User: The target is a nuclear transport factor 2 family protein from Alphaproteobacteria: MTPTQKAALDQFYAGATAQDASMIRPLLTDDFTFKAPMMNFDEPDAYVAHLVGFCGYVKDSRHIAQGNHVVHVFTLVATMPDGEKELEMCDIFTFVGDKIARQELYTDSKQFPDEQAA

The starting antibody Fv, numbered sequentially along each chain, is: VH: QVQLVQSGAEVKKPGSSVKVSCKASGGTFSNYQIHWVRQAPGQGLEWIGRIVPKLGLINYNQKFKGRATITADKSTSTAYMELSSLRSEDTAVYYCARVDFFFFGVEYYWGQGTLVTVSS VL: QIQLTQSPSSLSASVGDRVTITCSASSSVYVLYWYQQKPGKAPKAWIYYTKKLQSGVPSRFSGSGSGTDYTLTISSLQPEDFATYYCQQFSLLPYTFGGGTKVEIK

Predicted starting complex, target first:
Amino acid sequence: MTPTQKAALDQFYAGATAQDASMIRPLLTDDFTFKAPMMNFDEPDAYVAHLVGFCGYVKDSRHIAQGNHVVHVFTLVATMPDGEKELEMCDIFTFVGDKIARQELYTDSKQFPDEQAA
Amino acid sequence: QVQLVQSGAEVKKPGSSVKVSCKASGGTFSNYQIHWVRQAPGQGLEWIGRIVPKLGLINYNQKFKGRATITADKSTSTAYMELSSLRSEDTAVYYCARVDFFFFGVEYYWGQGTLVTVSS
Amino acid sequence: QIQLTQSPSSLSASVGDRVTITCSASSSVYVLYWYQQKPGKAPKAWIYYTKKLQSGVPSRFSGSGSGTDYTLTISSLQPEDFATYYCQQFSLLPYTFGGGTKVEIK
Repeated sequence: MTPTQKAALDQFYAGATAQDASMIRPLLTDDFTFKAPMMNFDEPDAYVAHLVGFCGYVKDSRHIAQGNHVVHVFTLVATMPDGEKELEMCDIFTFVGDKIARQELYTDSKQFPDEQAA
Repeated sequence: QVQLVQSGAEVKKPGSSVKVSCKASGGTFSNYQIHWVRQAPGQGLEWIGRIVPKLGLINYNQKFKGRATITADKSTSTAYMELSSLRSEDTAVYYCARVDFFFFGVEYYWGQGTLVTVSS
Repeated sequence: QIQLTQSPSSLSASVGDRVTITCSASSSVYVLYWYQQKPGKAPKAWIYYTKKLQSGVPSRFSGSGSGTDYTLTISSLQPEDFATYYCQQFSLLPYTFGGGTKVEIK
């Protein structure tokens, strides 16, 4: 992981924790996309608005990097309808220059209980 | 289905304080924000502030900083907004609004409103 | 503080008409939110993240825009759409609302 890639990801998560969209949006390309099993965004502004509203924190991080790709494996501690949960997550960040062009979240969707049934 | 029930209408004298409560019932989700919004008679909506209980984060509209105090009691699922040094222009319906941020969506809930009348 | 200017402040239209409400921000915002309020009632969330409909909102409603210029459109106005519509920004503290647009059915 290059120093520039590390700085960008550190700021990305710091912005999410601070609920500060202005820390995150400059890190994303204008054509940025987010893909996950439960939700997709093809509009970076909508994604950032959602991301800074979501409460949680990350622990047990490890990174695997090659070229313009950084894989972040972590535990997300997040509030779910049936309580606080630890969720195993894998993000793949694709960089174009110093900016993030794509984020792909891989996780087992069975970790997410039915929000309406709780 | 979260339901928000606010405390009843109040009549106050200028210079006094009012504390409006907002109790959530139903639902078990705890990753949420509580916002306070007011609406003067015949007027639009005005944001007072918010609390994010999980993060201990509180933000106020600068207009109300120093007069507004927002708190939450997790054990009773109740949020509070207290407004001090009341003036006649504080006469409004005060709403609490809850925003639940889920991984896959956002849900919004509004209380029924609390009329606060400030008159001598 | 970001000021939101809604246009028009009120309008009168017939059932079946296409209605467009605009919301202009004094500086760029990331997304816009829309609320419907009927007389004597609390506001209801209507559109979030600029174009996503809240659950139960009829598909004749749509939202669009970016930066400073946003719209809410009703493709075929129905009698139950009589209400005041407010835009809101949630990008920069303090959060602010537009002045509202009152929709009256002829």

Every structure and binding outcome here is computed rather than measured.

With H: and L: marking the heavy and light chains, and target residues unprefixed, what does L:Y30H do?

Expert: L:Y30, in CDR-L1, rests against A21, R25 and D45. The mutant comes out behind in the prediction, with no reliable placement on the target. The smaller, more polar histidine ring may cover this helical patch less well.

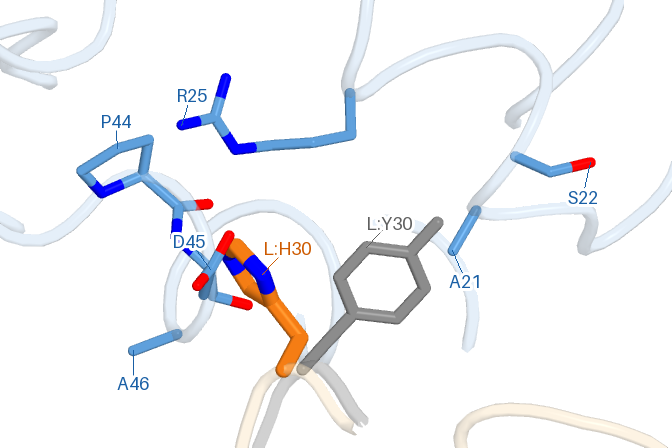
L:Y30H is overlaid on the earlier pose near A21, R25 and D45, with the old side chain gray, the new one orange and target residues blue. The close-ups each come from a single predicted structure, whose polar contacts are dashed; some don't hold up in repeat predictions, and the text doesn't count them.

User: What about H:L55H, H:F104G and L:V31N together?

Expert: H:L55 grazes Q19 and C55, H:F104 lies against M38 and E115, and L:V31 meets A46 and A49. Predicted affinity falls, so the starting design remains the baseline. The binding geometry is uncertain. Losing hydrophobic surface may matter, but no single substitution can be blamed.

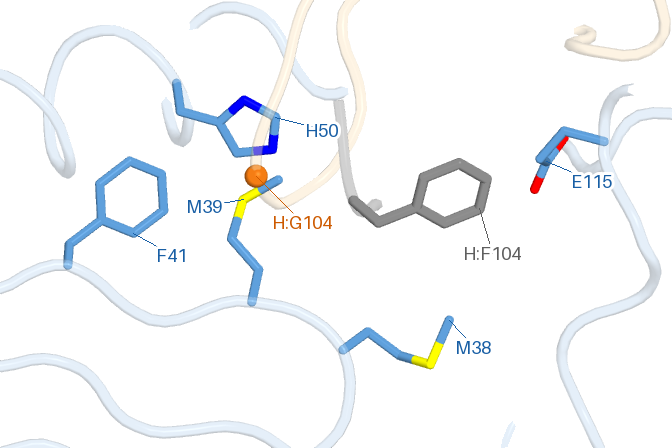
H:F104G is superimposed on the earlier pose near M38 and E115.

User: And H:R50N?

Expert: H:R50, in CDR-H2, only brushes Q19. Predicted affinity is essentially unchanged, and arginine stays. Asparagine makes no lasting contact. Elsewhere, H:F101 gains F54 and H:F104 gains P113 while H:F103 loses M38, shifts that may cancel out.

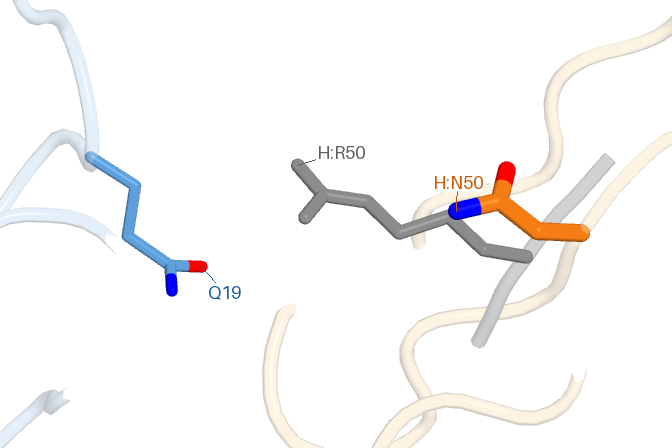
H:R50N is shown with Q19.

User: How does H:F104G fare alone?

Expert: It removes the CDR-H3 ring that touches M38 and E115. This mutant outperforms in silico and becomes the baseline. The backbones of H:G104 and H:F103 now hydrogen-bond to E115, while H:F103 adds M80 and L:Y30 adds V48. Glycine probably lets the loop approach the glutamate, which suggests the earlier triple suffered from its other substitutions or their combination.

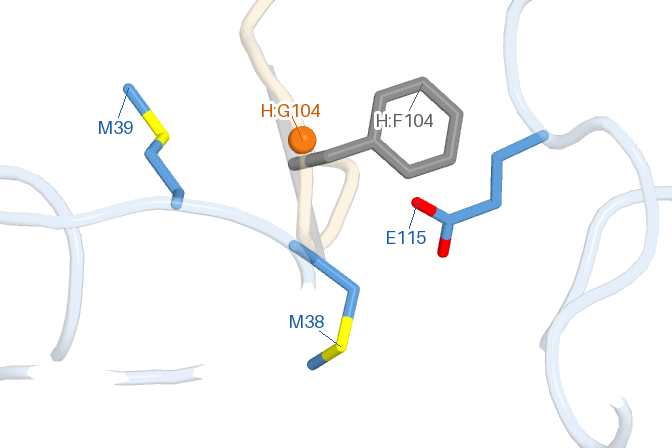
H:F104G appears beside M38, M39 and E115.

User: What does L:Y30H do on this baseline?

Expert: The tyrosine now touches V48 as well as A21, R25 and D45. Predicted affinity falls sharply, and the substitution is dropped. No dependable pose emerges, but histidine again seems a poor match for this patch.

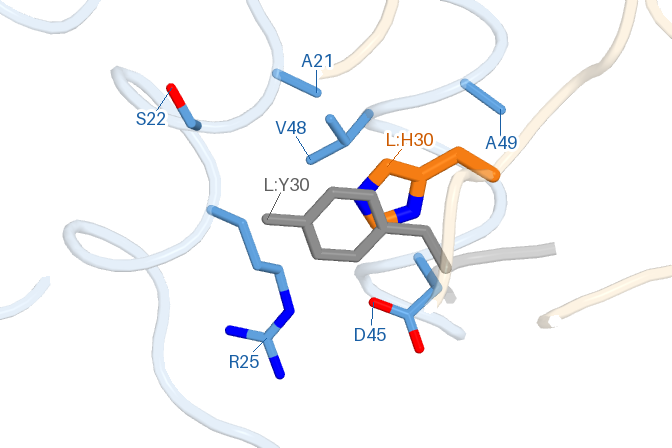
L:Y30H is shown with A21, R25, D45 and V48.

User: How about H:N31S, H:K54I and L:F90M?

Expert: H:N31, in CDR-H1, contacts F54 and C55 and hydrogen-bonds to the C55 backbone. H:K54, in CDR-H2, touches C55, hydrogen-bonds to T79 and forms a salt bridge with E84. L:F90, in CDR-L3, has no stable contact.

The mutant comes out ahead in the prediction, and all three carry forward. Serine preserves the asparagine's interactions, isoleucine sits against C55 and T79, and methionine stays unengaged. H:F102 trades P81 for D114, H:F103 loses M80, and H:T28 loses its hydrogen bond to P81. Nonpolar packing may suit H:54 better than a salt bridge, though its contribution is not isolated.

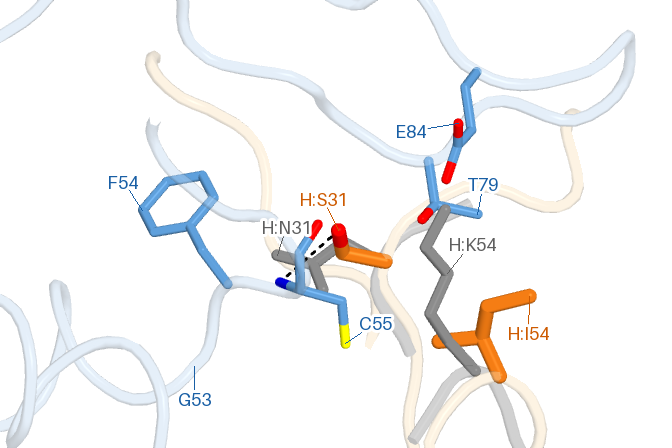
H:N31S and H:K54I appear with F54, C55, T79 and E84.

User: What happens with L:Y30F?

Expert: This removes the hydroxyl from the ring facing A21, R25, D45 and V48. The prediction is about level, so tyrosine stays. Phenylalanine keeps those contacts and adds S22, while H:F102 loses D114. The hydroxyl appears dispensable.

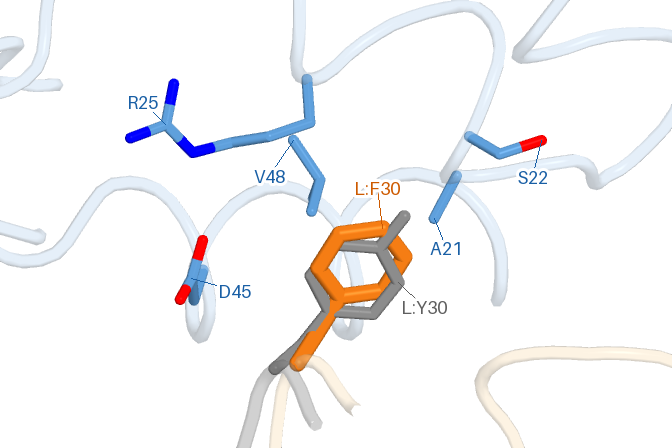
L:Y30F is drawn among A21, S22, R25, D45 and V48.

User: And L:K52W?

Expert: L:K52, in CDR-L2, lies along M39 and F41. The mutant underperforms badly in silico and is set aside. Its placement is unresolved, but rigid, bulky tryptophan may not fit where flexible lysine does.

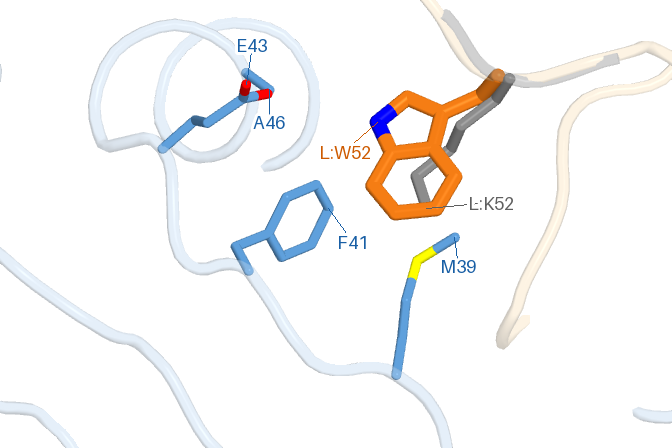
L:K52W is overlaid on the earlier pose near M39 and F41.

User: What about combining H:S31D, H:L55F and L:V29K?

Expert: H:S31 contacts F54 and C55, bonding to the latter's backbone. H:L55 rests on Q19 and C55, and L:V29 skims D45. Predicted affinity falls steeply, and none is kept. With no trustworthy pose the cause is unclear, though added charge or bulk near C55 could contribute.

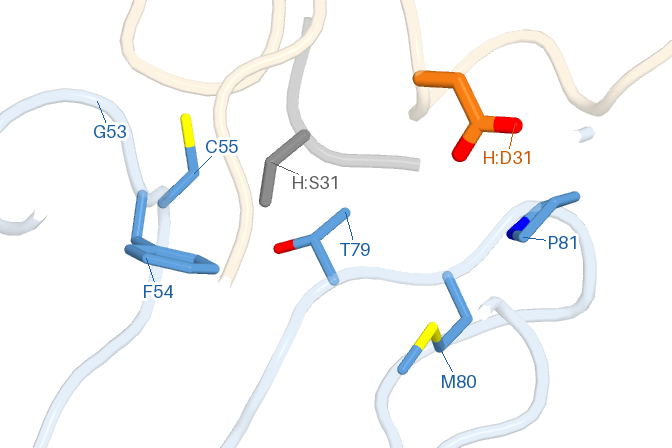
H:S31D is superimposed on the earlier pose beside F54 and C55.

User: How do H:F103L, L:Y30T and L:Y49N fare together?

Expert: H:F103 nestles among M38, F54, L76, L87, M89 and F112. L:Y30 covers A21, R25, D45 and V48. L:Y49 meets F41, A49 and H50, hydrogen-bonding to the histidine.

The mutant roughly ties in the prediction, leaving the baseline in place, but it docks differently. Leucine only grazes D42, threonine touches A21, S22 and R25, and asparagine contacts D45 and hydrogen-bonds to E43. The tie therefore says little about whether the original pose needs those rings.

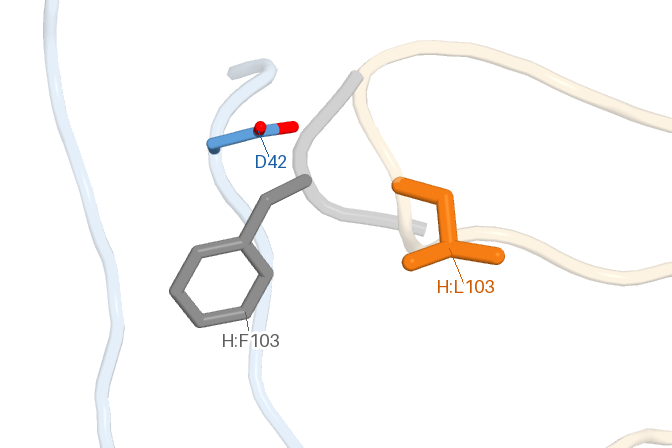
H:F103L appears near D42, with the old binder overlaid on the new pose.

User: What does H:E107F do?

Expert: H:E107, in CDR-H3, has no persistent target contact. The mutant comes out far behind in the prediction, so glutamate stays. No convincing pose results, and the contacts do not explain the loss.

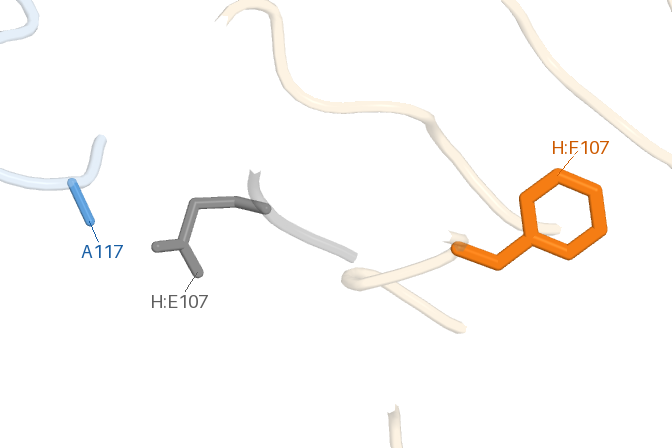
H:E107F is overlaid on the earlier pose with A117.

User: And H:I54V?

Expert: H:I54 sits against C55 and T79. Predicted affinity rises, and valine joins the baseline. The contacts are the same, so they offer no explanation, though the shorter side chain may fit more easily.

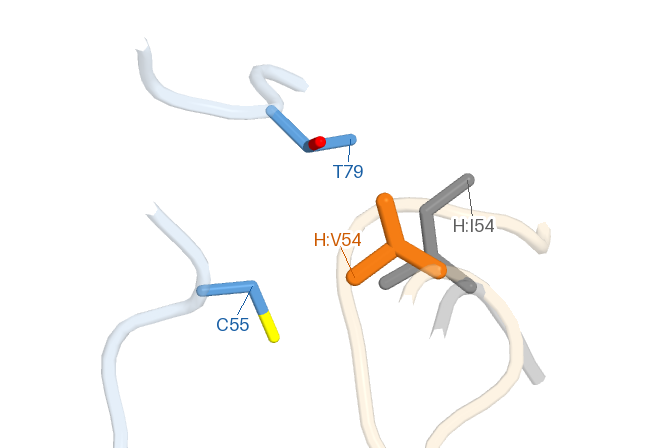
H:I54V is shown beside C55 and T79.

User: What about H:T28I?

Expert: H:T28, in CDR-H1, leans on P81. The mutant underperforms in silico, and threonine is retained. Isoleucine merely brushes M80, P81 and D82, and L:K52 loses M39. These losses may outweigh a new H:Q33 hydrogen bond to Q19 and new H:V52 contacts with Q19 and C55.

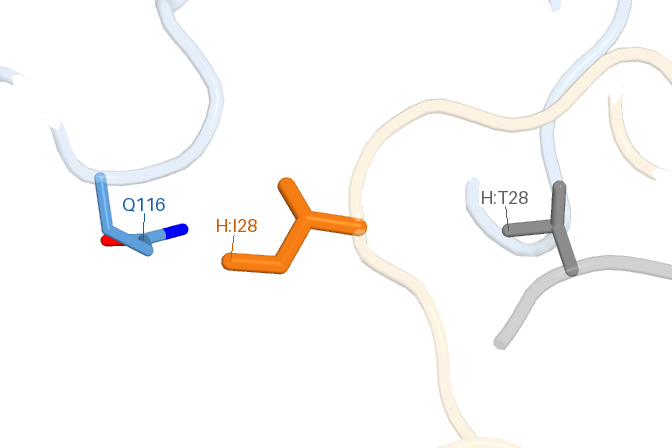
H:T28I is drawn with Q116, with the old binder superimposed on the new pose.

User: How does L:S91Y fare?

Expert: L:S91, in CDR-L3, makes no consistent contact. The mutant comes out ahead in the prediction and becomes the baseline. Tyrosine lies against A21, S22 and R25, and its backbone hydrogen-bonds to that of S22. H:Q33 now bonds to Q19, and H:R50 to the A18 and Q19 backbones. This wider grip probably outweighs H:F103 losing L76 and M89, and L:Y30 losing A21.

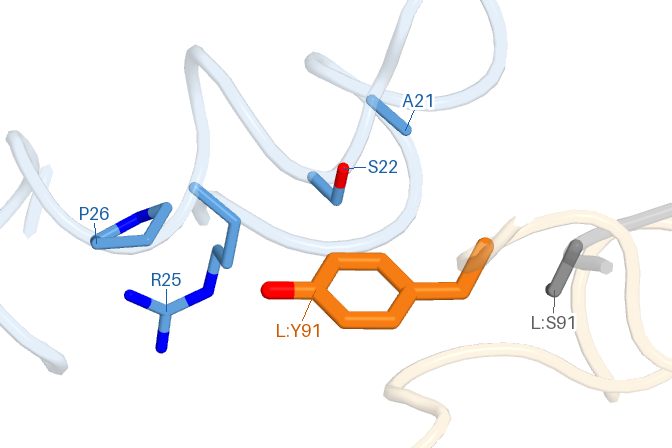
L:S91Y appears with A21, S22, R25 and P26.

User: Which design is best overall, and what does this target want?

Expert: The best carries H:N31S, H:K54V, H:F104G, L:F90M and L:S91Y. It far outperforms the start in silico, with a confidently modelled interface. Its sequence is: VH: QVQLVQSGAEVKKPGSSVKVSCKASGGTFSSYQIHWVRQAPGQGLEWIGRIVPVLGLINYNQKFKGRATITADKSTSTAYMELSSLRSEDTAVYYCARVDFFFGGVEYYWGQGTLVTVSS VL: QIQLTQSPSSLSASVGDRVTITCSASSSVYVLYWYQQKPGKAPKAWIYYTKKLQSGVPSRFSGSGSGTDYTLTISSLQPEDFATYYCQQMYLLPYTFGGGTKVEIK

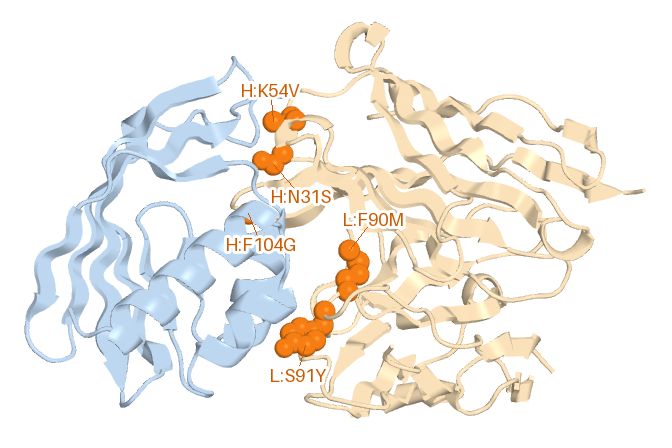
The final complex shows the target in pale blue, the binder in pale orange and side chains that differ from the start as orange spheres.

The predictions favor an aromatic CDR-H3, with H:F101 on G53 and F54 and H:F103 among M38, M39, F54 and F112. The loop's backbone bonds to H50 and, with glycine at H:104, to E115. Around C55, they favor a small hydrophobic side chain at H:54, alongside serine at H:31 and leucine at H:55. On the target's helices, they favor tyrosine or phenylalanine at L:30 and tyrosine at L:91, with L:Y49 bonding to H50.

They disfavor histidine at L:30, tryptophan at L:52, isoleucine at H:28 and phenylalanine at H:107. Replacing H:L55 or L:V31, or adding charge at H:31 or L:29, also looks risky, though that evidence comes only from combined substitutions.